# Reading a nanobody interface with ribosomal protein uL24

The target was bacterial large ribosomal subunit protein uL24: MAGIRKNDQVVVIAGRDKGKIGRVLRVFPGEDRVVVEKVSMVKRHTKPSAKNRQGGIIDKESSIHISNVMLLDPKSSERTRIGSKMADGKKIRVARKSGQAIDAKK

The starting binder was a nanobody (VHH): EVQLVESGGGLVQPGRSLTLSCAASGFDIDTYLMGWYRQAPGKQRELVAAINPVFIRYADSVKGRFTISRDNAKNSIYLQMNSLRPEDTALYYCAARDLVRRTTYWGQGTQVTVSS

Structure prediction before any mutation:
């Protein structure tokens, strides 16, 4: 069954960030959570490290539940549910109503 | 309140350029699918270009000639129109589409006329 993947374009449909549009940076499959660029920003206290010896406060995306986002159809730019179909002997993800392939051509 | 104010239209000769601007207020342009549409007399309104934080889309008839862009600091989008032709003559509208509610807000439009 097809689902949200890294690099998908999504719109936030619920919560504090409702309406925000961003690209999926990370997926946590076992937790049904995703990180979306510039969505659910929190301030983090960073500890000293080799890269940043003093630490500090930075803005960083926190994860949100996958139910709070919907994929954007790459052709129409409309929010869509994800379906699948066979193409060239392989199952591919499609925008459910339009049938448009979600993944870029090889 | 959502408001869209277009500017930059005018009368120009074929082959020349124009830049359209759309200043948005009442919302953050990053949370909408922003775009330019046009409608010539007697024809249906058609998409010219659309932009959001993750992609840009153009109508085939304007690819290579028109460029859409955005400036988050001014909460504005722009349409650079190069190599204008008489068939580009139309009333150009700024649009903001709420992808969650699936509703569209329209500006009042700015006229572009390309004539010898």
């Amino acid at each position: 069954m097809a689902g949200i993947r890294k690099n998908d374009q999504v719109v936030v449909i619920a919560g504090r960030d409702k309406g925000k549009i961003g690209r999926v940076l990370r997926v946590f499959p076992g937790e049904d959570r995703v990180v979306v660029e510039k969505v659910s920003m929190v301030k983090r206290h960073t500890k000293p490290s080799a890269k940043n010896r003093q630490g500090g406060i930075i803005d960083k995306e926190s994860s949100i539940h996958i139910s709070n986002v919907m994929l954007l159809d790459p052709k129409s730019s409309e929010r869509t549910r994800i379906g699948s179909k066979m193409a060239d002997g392989k199952k591919i993800r499609v925008a459910r109503k339009s049938g448009q392939a979600i993944d870029a051509k090889k | 309140e959502v408001q869209l104010v277009e500017s930059g239209g005018g009368l120009v000769q074929p082959g020349r350029s124009l830049t359209l601007s759309c200043a948005a207020s009442g919302f953050d342009i990053d949370t909408y699918l922003m775009g330019w549409y046009r409608q010539a007399p007697g024809k249906q309104r058609e998409l010219v270009a659309a932009i959001n934080p993750v992609f840009i889309r153009y109508a085939d008839s304007v690819k290579g000639r028109f460029t859409i862009s955005r400036d988050n600091a001014k909460n504005s989008i722009y349409l650079q129109m190069n190599s204008l032709r008489p068939e580009d003559t139309a009333l150009y509208y700024c649009a903001a589409r709420d992808l969650v509610r699936r509703t569209t807000y329209w500006g009042q439009g700015t006229q572009v006329t390309v004539s010898s």

The site comprised target strand residues, including Q9, G19–R23, L72 and S77–R79, and loop residues such as K18 and P74–S76. The binder's CDR1 touched target G19, K20 and S77, its CDR2 lay against Q9 and I21–R23, and its CDR3 met L72, E78 and R79.

Residues are numbered sequentially along each chain, not by an antibody scheme. All structures and binding changes here are computational predictions, not experimental observations. Each candidate was made from, and compared with, the best design so far, called the parent.

## 1. V54H

V54H gave a large predicted loss. The binder's valine, in CDR2, had rested against target Q9, G22 and R23. The candidate could not be placed reliably on the target, so its contacts offered no explanation.

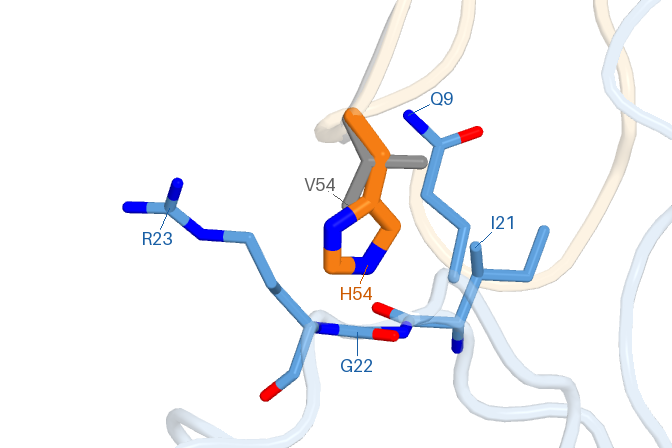
V54H overlaid on the parent's pose near target Q9 and I21–R23, with the old side chain gray, the new orange and target residues blue. The close-ups each come from a single predicted structure, whose polar contacts are dashed; some don't hold up in repeat predictions, and the text doesn't count them.

## 2. F55S

F55S strengthened the modelled interaction, and this candidate became the parent. The CDR2 phenylalanine had packed against target Q9 and S77, whereas serine hydrogen-bonded to S77. A small hydroxyl side chain plausibly suited these polar neighbors better than an aromatic ring.

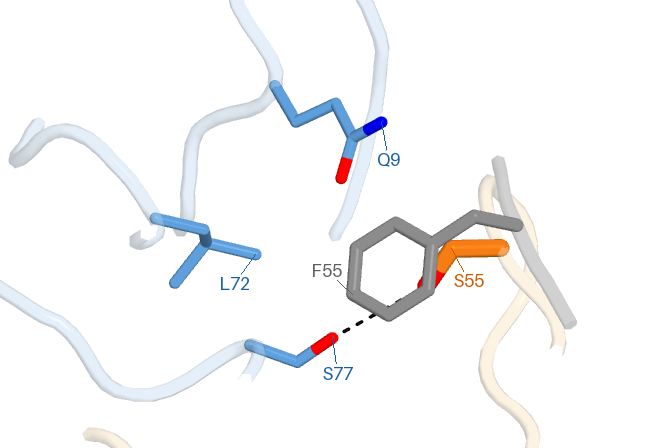
F55S beside target Q9, L72 and S77.

## 3. S55G/R57S

S55G/R57S was expected to be a much weaker binder. Binder S55 had hydrogen-bonded to target S77, and binder R57 to the backbone of P74 and K75. Their replacements only grazed Q9 and K75, while binder R102 lost its bond to target R79. Shortening both side chains probably cost too many polar contacts, though their effects could not be separated.

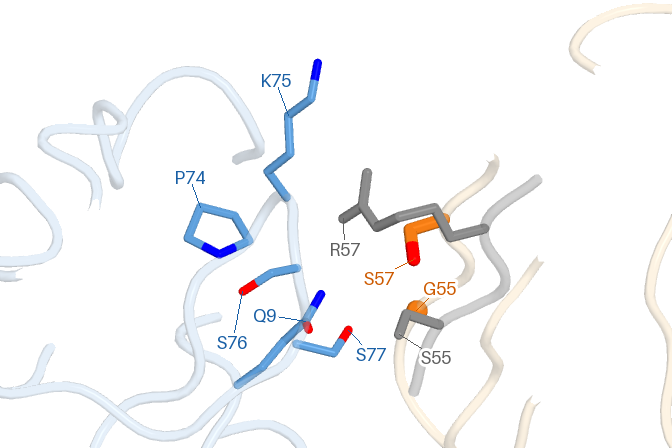
S55G/R57S with target Q9 and P74–S77.

## 4. N52D/L99I

N52D/L99I made the modelled interaction much weaker. Binder position 52 still touched target I21, while position 99, in CDR3, exchanged target E78 for R79. CDR1 contacts shifted, and binder R102 lost its hydrogen bond. A charge beside hydrophobic I21, or isoleucine's different branching, may have been responsible.

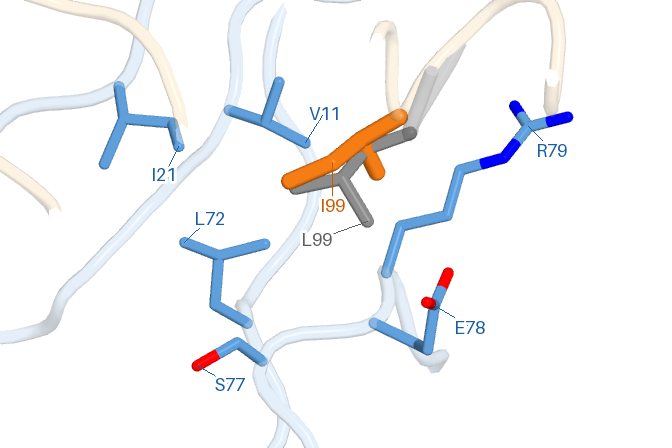
L99I among target V11, I21, L72 and S77–R79.

## 5. T31N

T31N left predicted binding essentially unchanged, and the parent was kept. In CDR1, asparagine lay against target G19 and K20 just as threonine had, consistent with one modest polar side chain standing in for another.

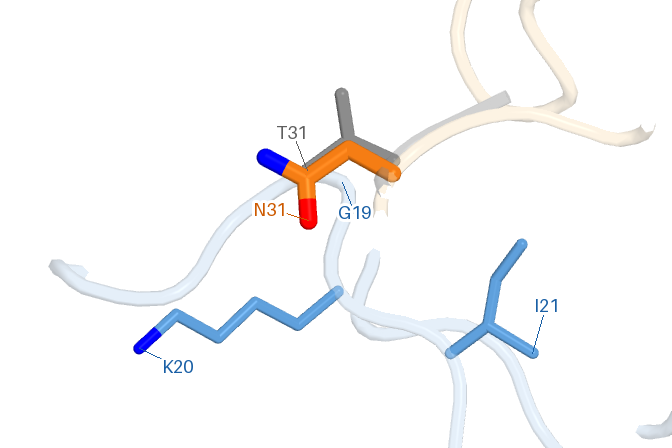
T31N beside target G19, K20 and I21.

## 6. T31H

T31H brought a large predicted loss. Histidine kept target K20, traded G19 for K38, and hydrogen-bonded to the backbone of I21 and K38. However, binder V100 and R102 both lost their bonds to target R79. Accommodating the ring may have shifted the nanobody at CDR3's expense.

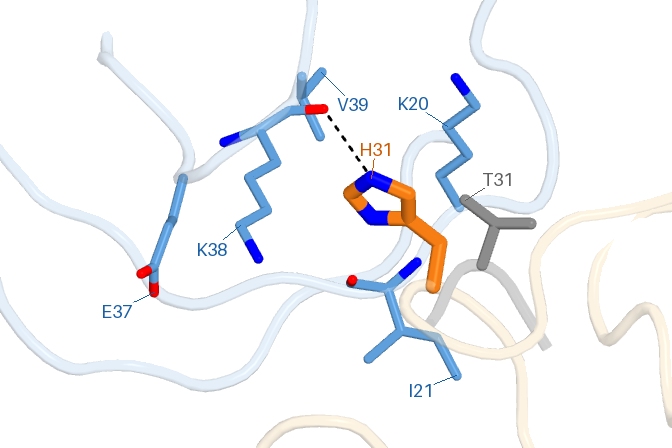
T31H near target K20, I21 and K38, with the parent overlaid on the new pose.

## 7. T31F/R97T/R102K

With T31F/R97T/R102K, the modelled interaction became far weaker. Phenylalanine retained the contacts with target G19 and K20. In CDR3, threonine gave up the salt bridge to target E78, and lysine lacked arginine's hydrogen bond to the target's R79 backbone. Those losses were plausible causes, but no mutation was tested alone.

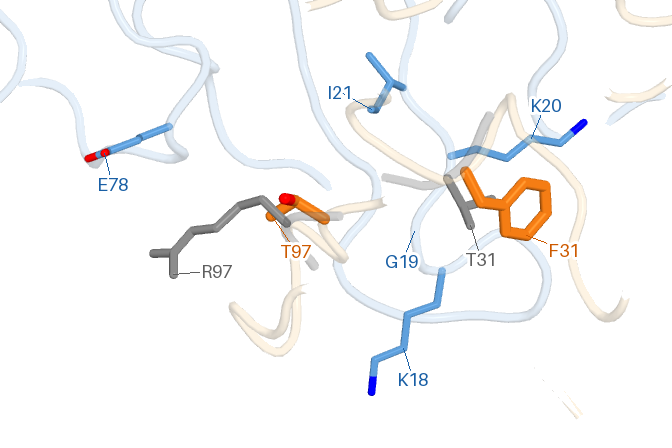
T31F and R97T with target K18–I21 and E78.

## 8. V54H

V54H, now on the parent carrying S55, again produced a large predicted loss. Valine had packed against target Q9 and I21–R23, with a backbone hydrogen bond to R23. No dependable binding arrangement emerged for histidine, leaving the cause uncertain.

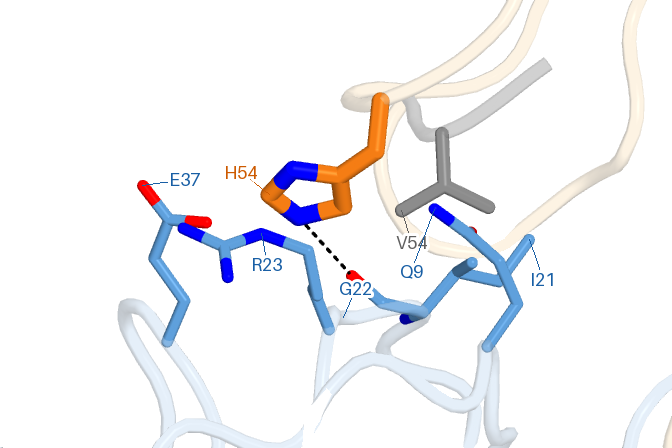
V54H with target Q9, I21–R23 and E37.

## 9. L33T/V54E/R102W

L33T/V54E/R102W was expected to bind far more weakly. It altered contacts in all three binder loops: L33 with target S77, V54 with Q9 and I21–R23, and R102 with R79. The resulting complex was too uncertain to show which mattered.

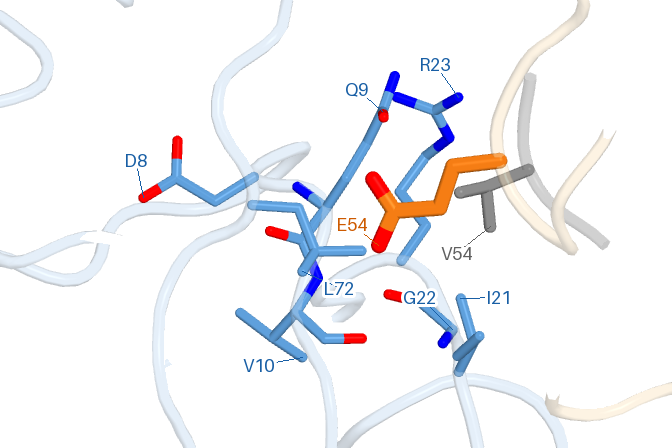
V54E overlaid on the parent's pose near target Q9 and I21–R23.

## 10. R57D

R57D greatly weakened the modelled interaction. The binder's arginine had hydrogen-bonded to the backbone of target P74 and K75, whereas aspartate hardly reached K75. Binder V54 also lost contact with target R23. Aspartate is short and cannot donate hydrogen bonds to backbone carbonyls, which likely explained the loss.

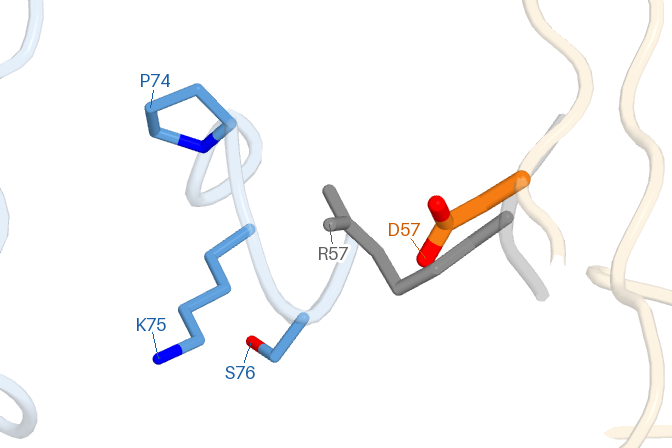
R57D beside target P74, K75 and S76.

## 11. D30N/N52L/V54H

D30N/N52L/V54H gave a predicted gain and became the parent. Binder position 30 remained marginal to the interface. Position 52 left target I21 to pack against Q9, L72 and S77. Binder H54 hydrogen-bonded to target E37 and, through its backbone, to Q9, which also gained a bond from binder S55.

Histidine alone had twice brought a predicted loss, so its surroundings evidently mattered. Leucine against hydrophobic target L72 may have seated CDR2 so that the ring fitted, although a role for D30N was not excluded.

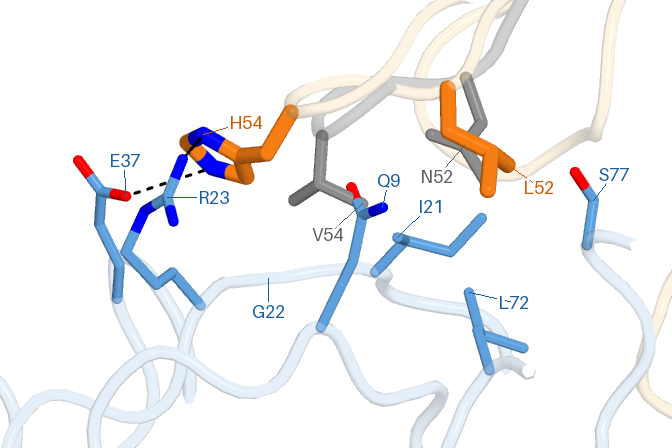
N52L and V54H among target Q9, I21–R23, E37, L72 and S77.

## 12. P53W/S55T/R102D

A large predicted loss followed P53W/S55T/R102D. In the parent, these positions had contacted target I21, Q9 and R79, respectively. Aspartate might seem attractive near positive target R79 and K97, but with three mutations and no trustworthy placement, its effect could not be read.

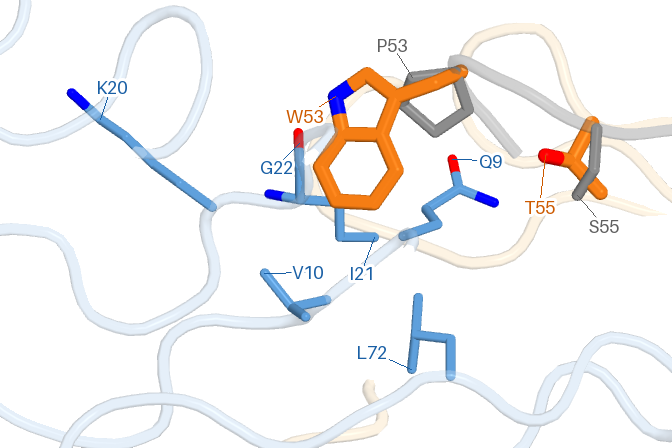
P53W and S55T overlaid on the parent's pose near target Q9, I21 and L72.

## 13. L52R/S55F

L52R/S55F was expected to be a weaker binder. Arginine hydrogen-bonded to target Q9 and S77, where leucine had packed. Phenylalanine leaned on target K75 and S77 but forfeited serine's bond to Q9. Binder P53, H54 and R97 each lost a packing contact, suggesting that the bulkier pair disturbed the surrounding fit.

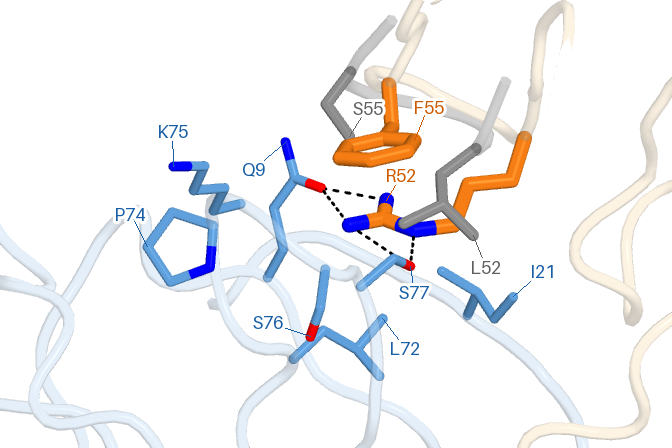
L52R/S55F with target Q9, I21, L72, K75 and S77.

## 14. Y32I/R102W

Y32I/R102W left the modelled interaction much weaker. Binder Y32 had only brushed target I21, whereas binder R102 had packed against target R79 and bonded to its backbone. That made R102W the likelier cause, but no reliable structure was available to confirm it.

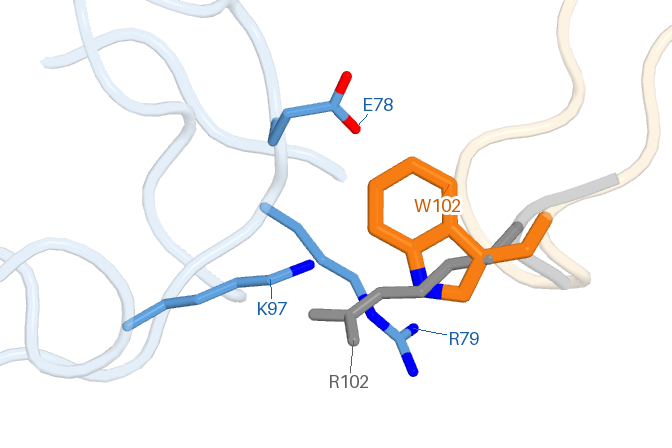
R102W near target E78, R79 and K97.

## 15. T31N/R101Q

T31N/R101Q was expected to be a stronger binder and became the parent. Binder N31 kept target G19 and added K20. Binder R101 had made no consistent contact, and glutamine only skimmed target K18. Removing a positive charge near this lysine may have helped, but T31N had been neutral only on an earlier parent, so the credit remained shared.

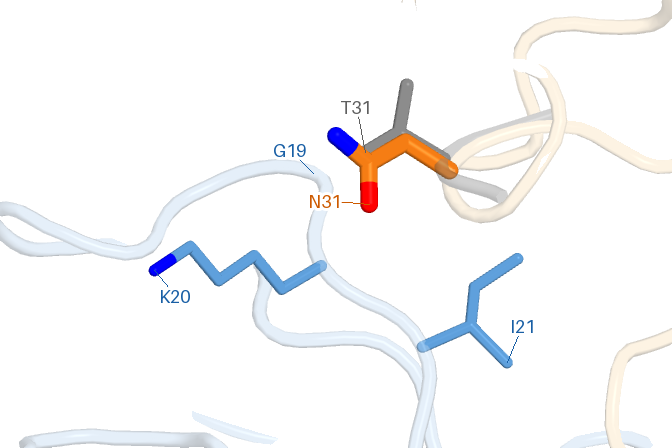
T31N with target G19, K20 and I21.

## 16. L52N/R102K

L52N/R102K caused a large predicted loss. Binder position 52 returned from target Q9, L72 and S77 to I21, and binder H54 and S55 lost their bonds to Q9. Binder positions 99 and 102 also lost their bonds to target R79. This fitted the idea that leucine positioned CDR2, though either mutation could have driven the loss.

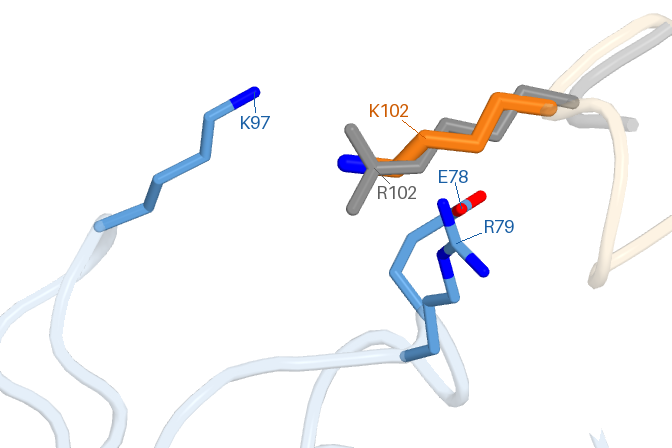
R102K near target E78, R79 and K97.

## 17. L52Y/P53T/R102D

L52Y/P53T/R102D made the modelled interaction far weaker. It replaced binder residues that had packed against target L72, I21 and R79, among others. Without a credible arrangement of the complex, the loss could not be traced further.

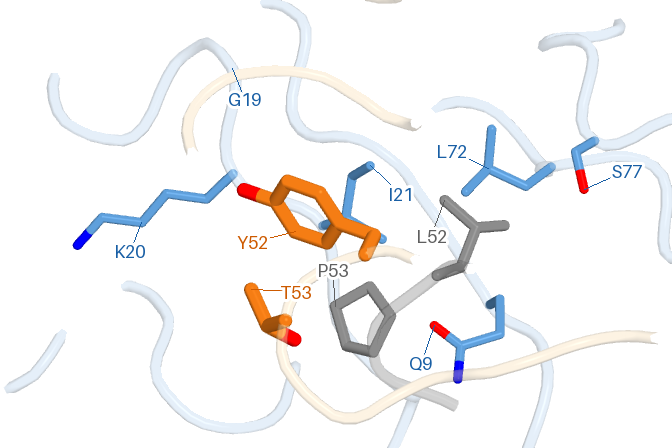
L52Y and P53T overlaid on the parent's pose near target Q9, I21, L72 and S77.

## The final design and what the target favors

Candidate 15 was the best overall, carrying D30N/T31N/N52L/V54H/F55S/R101Q for a large predicted gain over the start.

Its sequence was: EVQLVESGGGLVQPGRSLTLSCAASGFDINNYLMGWYRQAPGKQRELVAAILPHSIRYADSVKGRFTISRDNAKNSIYLQMNSLRPEDTALYYCAARDLVQRTTYWGQGTQVTVSS

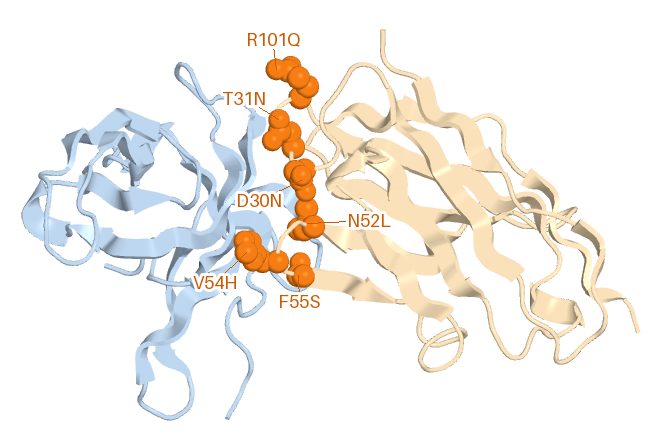
The final complex, with the target pale blue, the binder pale orange and side chains that differ from the start as orange spheres.

In the binder's CDR2, the predictions favored leucine at 52 against target L72, small polar serine at 55 near Q9 and S77, and a long hydrogen-bond donor, arginine, at 57 reaching the backbone around K75. Histidine at 54, bonding to target E37, was favored only alongside D30N/N52L.

In CDR3, the favored designs kept binder R97 paired with target E78, hydrophobic binder L99 and V100 against the target, and binder R102 bonded to the target's R79 backbone despite nearby positive charges. Every candidate replacing R102 showed a large predicted loss, although each carried other mutations. In CDR1, position 31 accepted threonine or asparagine.

The predictions argued against rings at binder positions 31 and 55, short side chains at 57, and new local contacts gained at the cost of hydrogen bonds to target R79.